# Editing an antibody Fv against a DUF2958 domain-containing protein

The target is a bacterial DUF2958 domain-containing protein.

Target sequence: MELIPTNIEQRLPPLYATEHVKLGDKIVHVKLFTPWTNWTWFVIEYNPETRICWGLVEGHETEWGYFSLDEIEAVEGRGGLRIERDIHFSVSSVRRLVEQGEIRGLV

Starting Fv, with VH and VL each numbered sequentially: VH: EVQLLQSGAELVRPGALVKLSCKASGFTFTRLAIHWVKQRPEQGLEWFGWILIYKNLAIYDPKFQGKASITADTSSNTAYLQLSSLTSEDTAVYYCAGNIPPRSLMEYWGQGTSVTVSS VL: DVLMTQTPLSLPVSLGDQASISCRSSQSFTFLGGSSFVEWYLQKPGQSPKLLIYKTSNRASGVPDRFSGSGSGTDFTLKISRVEAEDLGVYYCFQTSYELFTFGGGTKLEIK

Here is the predicted structure of the unmutated complex.
């Protein structure tokens, strides 16, 4: 599947565009996940030329960082599974995601 | 909410085969993942495999390769666990548990099916 | 496989006591910027297991706030601030950060 389709790409802020926005007010546009484990990536900013994302990686702690869409697309799990976009995910603020239990402990 | 209803208790002979069912309701079946968990008498929980329904893909702990076969039937909203070549080591309660990817694993549990392997 | 070691195996308490249960994984890892985490389940006598905590510290729906989870790396803890009779049973930690998910061995919370 296409992880960041063109219509979503067009809505994503470029890298650094939200640097002055409070952490809880930043908007997550895309949720990516591993179907074979519990790893999740929340994409806030994206550069379509370099294919670098910035956002949150949900593990034991919620970690802010850069991650490569090319690296994510290259991952293959057990049984040939690939990282997927959550097609049921609604664009949400980080604060709302914390309130819903999607993201732990950032606000 | 998702509900998981498991088939009734089984009393079987060594070497036999048994097929357990786990019927899901209250959510779109094809969006679920279904896990299988074993609990021997007076012992702890042991996860041994799951099926991603929308992929029709089952993944097993290698220790259960050849012992367990996990399948799903989307027409009946039912997941199945088949256990083969039964021995006394297979005497246990078998739970099915479900989640809606990518959320938390094993949020919804069946009531368990007791399997007793006796000579 | 990732081995999950729980301590203690049995935890006798009086009602109203605080209880603390430890879970240690044999390894942790970073995967594309993410770190390991655990879930906690309670199995009351004669019942199916029930999810209490997910992603190390998030309470599942309907779980009282006297339950709290914490931890990082390989070391994780479940705390119960005031034990009630309905809290008695066996607690399991569970990892899903690594393929082939694994339960800890369990900790029985029982009356002293």

All structures and binding effects described here are computed predictions, not laboratory measurements.

## 1. VL S97D

VL S97, in CDR-L3, grazes target T37. It is through S97D that the binder is modified, and its predicted affinity holds about steady. The aspartate only brushes target W36 and T37, probably too lightly for its charge to matter. The starting design remains the running best.

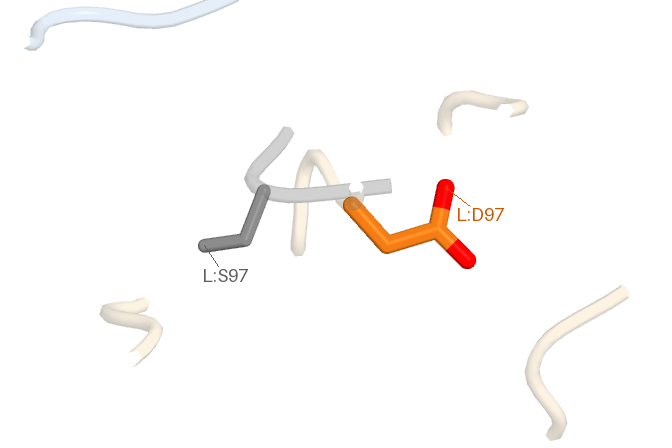
VL S97D, with the old binder laid onto the new pose, the old side chain gray, the new one orange and no target residue (blue elsewhere) close enough to draw. These views use one predicted model apiece and draw its polar contacts as dashes; the text goes by what most predictions agree on, which may be fewer bonds.

## 2. VL L100M

VL L100, in CDR-L3, rests against target R78. If the binder undergoes L100M, its complex is predicted to form about as readily. Methionine keeps that contact, suggesting that either hydrophobic side chain can lie along the arginine. The edit is not kept.

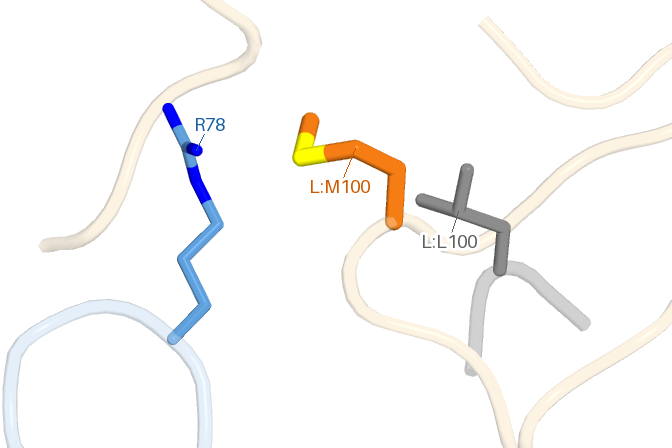
VL L100M beside target R78.

## 3. VH R31Y

VH R31, in CDR-H1, lies against target H88 and hydrogen-bonds to it. Mutant R31Y, modelled against the target: a loss in affinity. No reliable pose emerges, but the stiffer tyrosine may be unable to reproduce arginine's hydrogen bond. Arginine stays.

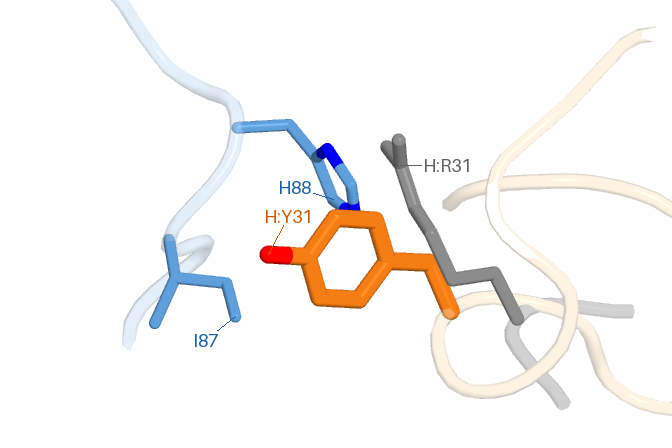
VH R31Y with target I87 and H88.

## 4. VL S35F

VL S35, in CDR-L1, sits against target H60, their backbones joined by a hydrogen bond. If S35F is made, the binder is expected to bind worse. The new contacts are uncertain, though such close backbones plausibly leave little room for a ring. Serine stays.

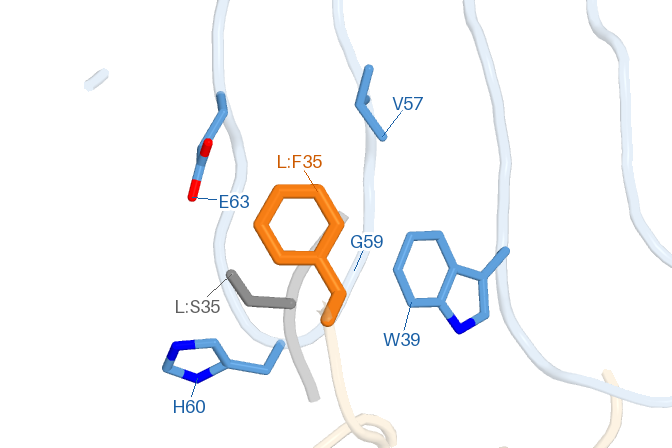
VL S35F near target W39, G59 and H60.

## 5. VH L52R, VL G33P and VL G34E

VH L52, in CDR-H2, packs against target L81, while VL G33 and G34, in CDR-L1, skim target E63 and W39 respectively. If we introduce L52R, G33P and G34E together, what we see is far looser predicted binding.

The mutant cannot be placed with confidence. New charges beside hydrophobic residues could be responsible, as could a loop stiffened by proline, but the effects cannot be separated. None of the edits is kept.

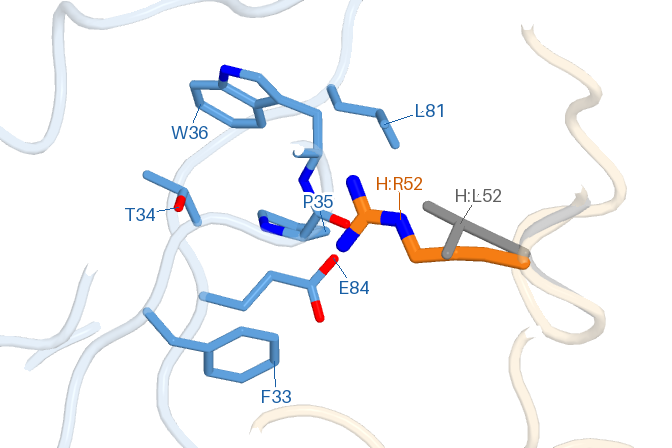
VH L52R laid onto the earlier design's pose, near target P35, W36, L81 and E84.

## 6. VL S35R

VL S35 still pairs with the backbone of target H60. The binder is modified through S35R, and its predicted affinity falls. There is no dependable structure to inspect. Since phenylalanine and arginine differ chemically but are both large, crowding is the simplest inference. The edit is dropped.

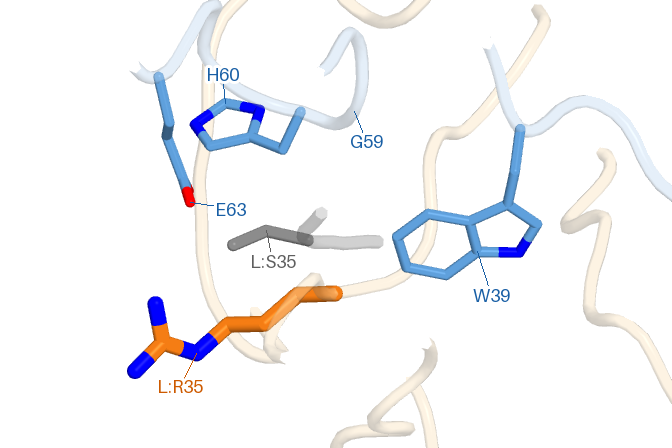
VL S35R laid onto the earlier design's pose, near target W39, H60 and E63.

## 7. VL E99M

VL E99, in CDR-L3, makes only glancing contact with target R78. If the binder undergoes E99M, its complex is predicted to form far less readily. The pose is unresolved, and so faint a contact does not explain so large a loss, although longer-range attraction to the arginine may contribute. Glutamate stays.

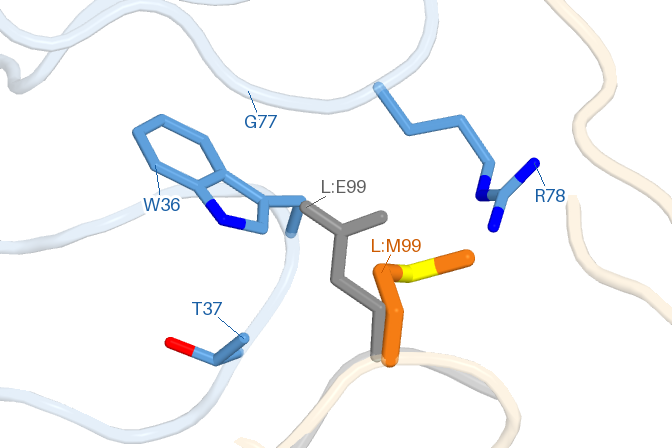
VL E99M laid onto the earlier design's pose, near target W36, G77 and R78.

## 8. VL L32V

VL L32, in CDR-L1, leans on target W41. Mutant L32V, assessed against the target: a loss in computed affinity. Its placement is uncertain, but the shorter valine may fall short of this hydrophobic surface. Leucine is retained.

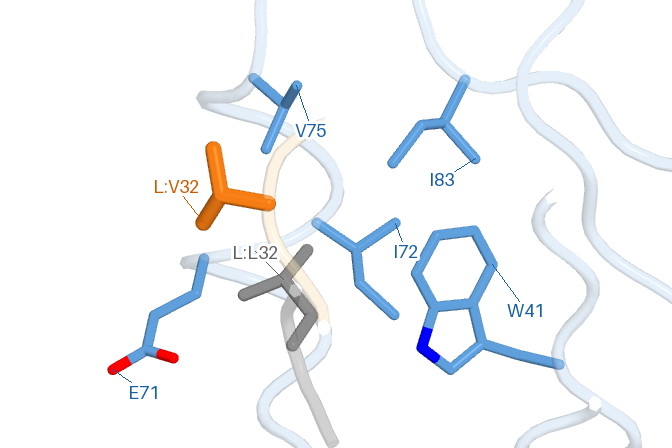
VL L32V laid onto the earlier design's pose, near target W41, I72 and V75.

## 9. VL Y54W, S57R and T96G

In VL, framework Y54 brushes target G101, CDR-L2 S57 grazes target R104, and CDR-L3 T96 hydrogen-bonds to target N38. If Y54W, S57R and T96G are made, the binder is expected to bind worse.

Without a trustworthy pose, added bulk, repulsion between arginines and a lost hydrogen bond all remain possible causes. The running best is unchanged.

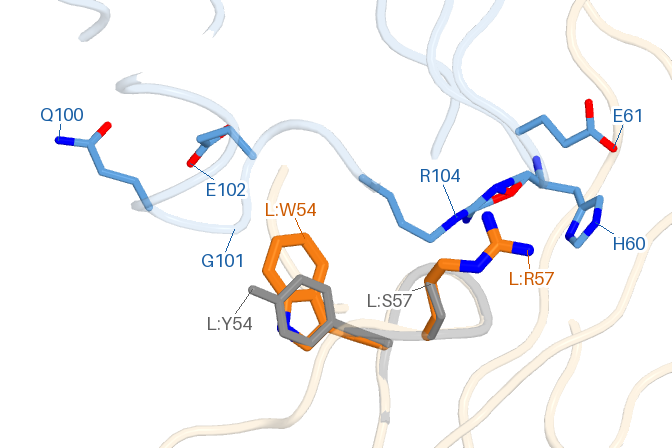
VL S57R and Y54W laid onto the earlier design's pose, near target G101, E102 and R104.

## 10. VL N58S

VL N58, in CDR-L2, lies against target R104. If we introduce N58S, what we see is tighter predicted binding. Serine hardly touches that arginine, so the contacts do not explain the gain; perhaps a smaller neighbour accommodates it more easily. This mutant becomes the running best.

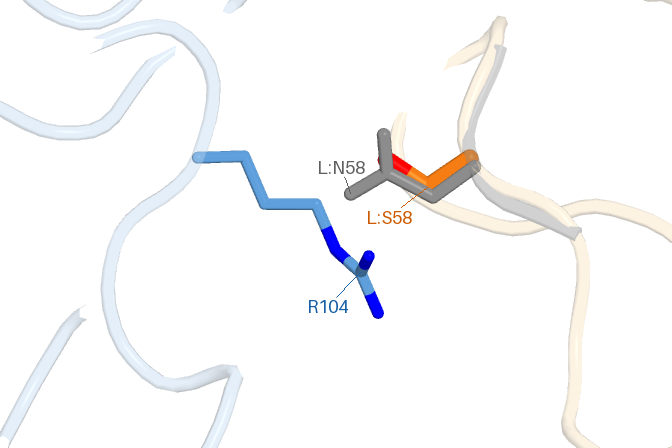
VL N58S beside target R104, with the old binder laid onto the new pose.

## 11. VL F37L

VL F37, in CDR-L1, nestles among target N38, W39, G59 and H60. It is through F37L that the running best is modified, and its predicted affinity falls. No clear pose results, but leucine may fill this space less fully than the aromatic ring. The mutant is set aside.

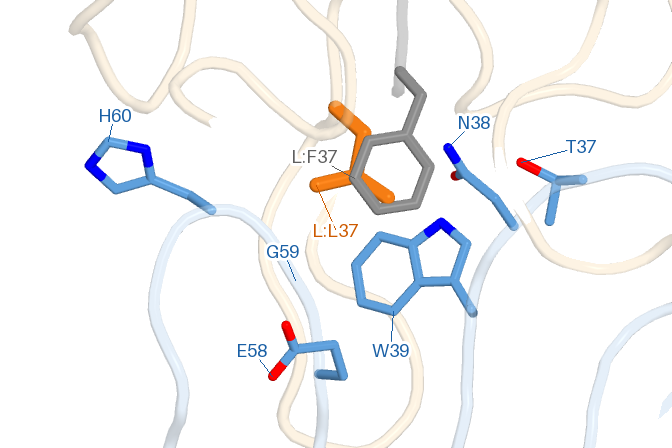
VL F37L among target N38, W39, G59 and H60.

## 12. VH L105D, VL G34L and VL F37L

VH L105, in CDR-H3, skims target N38. VL G34 grazes target W39, and VL F37 contacts target N38, W39, G59 and H60. If the binder undergoes L105D, G34L and F37L together, its complex is predicted to form far more readily.

VH D105 now hydrogen-bonds to target N38, VL L34 covers target W39 and W41, and VL L37 keeps the phenylalanine's partners. VH S104 gains hydrogen bonds to the backbone of target T37 and N38, and the VL K55 backbone bonds to target R104. VL F31 loses its packing against target T34, W39 and W41.

A polar partner for the asparagine and a hydrophobic cover for the tryptophans both make chemical sense. Because F37L alone is unfavourable, the gain presumably needs one or both of its companions. All three edits enter the running best.

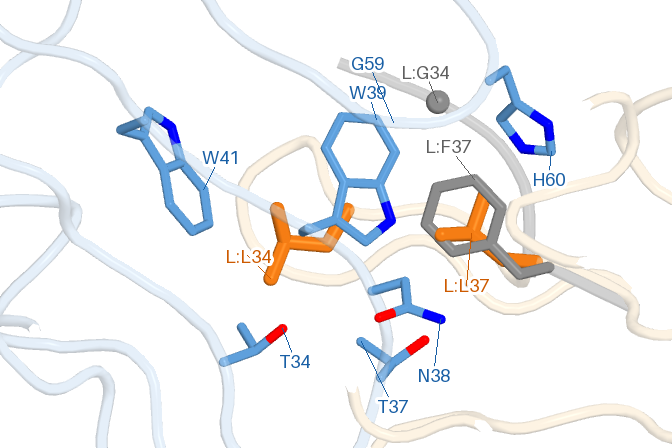
VL F37L and G34L with target N38, W39, W41 and H60.

## 13. VL T96D

In the running best, VL T96 touches target T37 and hydrogen-bonds to it. Mutant T96D, modelled against the target: a gain in affinity.

Aspartate merely brushes target W36, so its own contacts do not account for this. The benefit may be indirect: VH L57 now meets target L81 and VL F31 meets target T34 and T37, although VH I59 leaves target R78. The edit is carried forward.

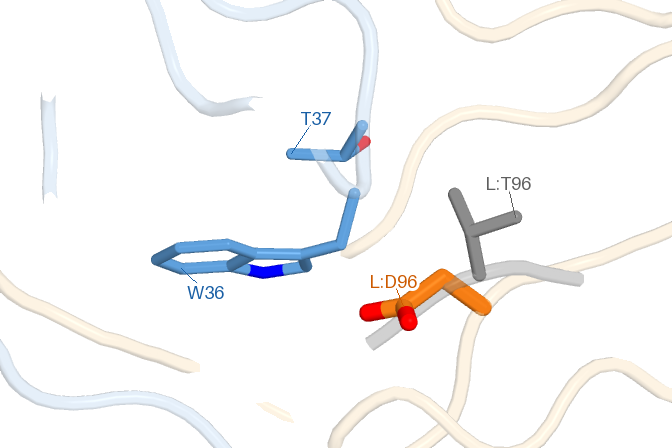
VL T96D with target W36 and T37.

## 14. VH K55G

VH K55, in CDR-H2, lies along target L81 and forms a salt bridge with target E84. If K55G is made, the binder is expected to bind far worse.

Glycine makes no lasting contact. VH W50 picks up target L81, while VL contacts shift, with VL S35 and S36 losing hydrogen bonds to target H60. Lysine probably suits this spot by offering both a hydrocarbon stem and a positive tip, and it stays.

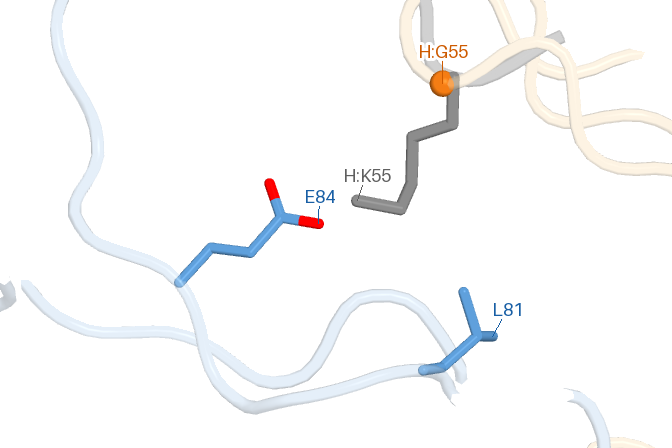
VH K55G with target L81 and E84.

## 15. VH L52I

VH L52 rests on target L81. If we introduce L52I, what we see is looser predicted binding. Isoleucine keeps the contact and VH I59 gains target R78 and G79, but VL E99 loses its hold on target W36, G77 and the R78 backbone. Branching nearer the backbone may shift how the Fv sits. Leucine stays.

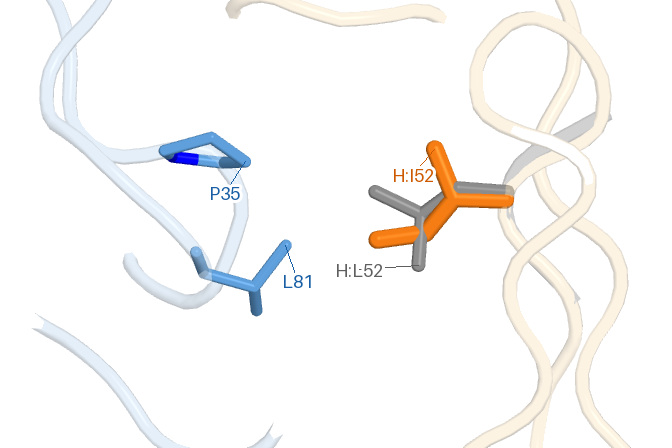
VH L52I with target P35 and L81.

## 16. VH P102H

VH P102, in CDR-H3, fits against target K31, F33 and D86. The binder is modified through P102H, and its predicted affinity falls sharply. The complex has no well-defined arrangement; histidine may be too large, or the loop may need proline's rigidity. The edit is rejected.

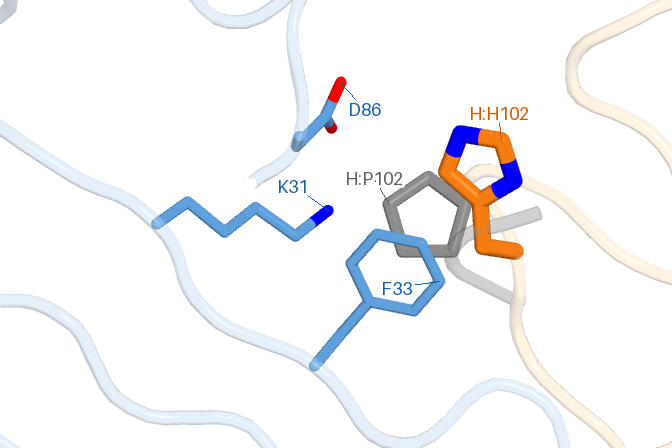
VH P102H with target K31, F33 and D86.

## The final design

The overall best is mutant 13, which carries VH L105D and VL G34L, F37L, N58S and T96D. It is predicted to bind far better than the start, with a confidently modelled interface.

Final Fv: VH: EVQLLQSGAELVRPGALVKLSCKASGFTFTRLAIHWVKQRPEQGLEWFGWILIYKNLAIYDPKFQGKASITADTSSNTAYLQLSSLTSEDTAVYYCAGNIPPRSDMEYWGQGTSVTVSS VL: DVLMTQTPLSLPVSLGDQASISCRSSQSFTFLGLSSLVEWYLQKPGQSPKLLIYKTSSRASGVPDRFSGSGSGTDFTLKISRVEAEDLGVYYCFQDSYELFTFGGGTKLEIK

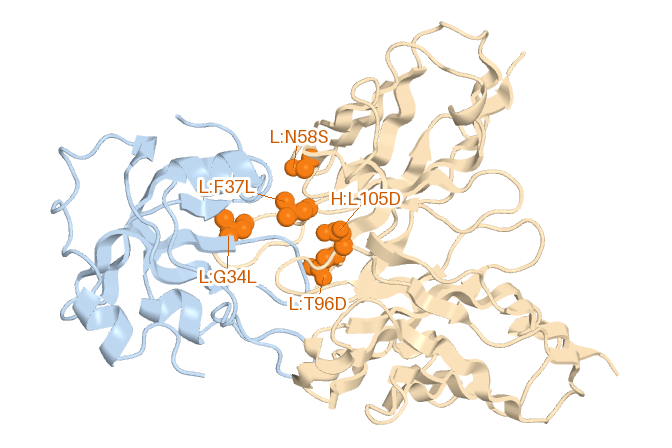
The final complex, with the target pale blue, the binder pale orange and side chains that differ from the start as orange spheres.

## What this target wants from a binder

The predictions favor hydrophobic CDR-L1 side chains, VL F31, L32 and L34, over the target patch of W39, W41, I72 and V75, with polar VH S104 and D105 addressing target N38. VH D105 and VL L34 and L37 are supported only as a set.

Elsewhere they favor VH L52 and K55 on target L81, with the lysine also pairing with target E84, compact VH P102 on target F33, and hydrogen-bonding VH R31 at target H88. In VL, they favor E99 beside target W36 and R78, small S35 and S58 near target H60 and R104 respectively, and D96, probably for indirect reasons. VL S97D and L100M are tolerated in the starting design without benefit.

They argue against bulk at VL 35, shortening VL L32, making VL F37L alone, and giving up the charges of VH R31, VH K55 or VL E99 or the proline at VH 102. Even exchanging VH L52 for its isomer isoleucine costs predicted affinity, so shape deserves as much attention as chemical class.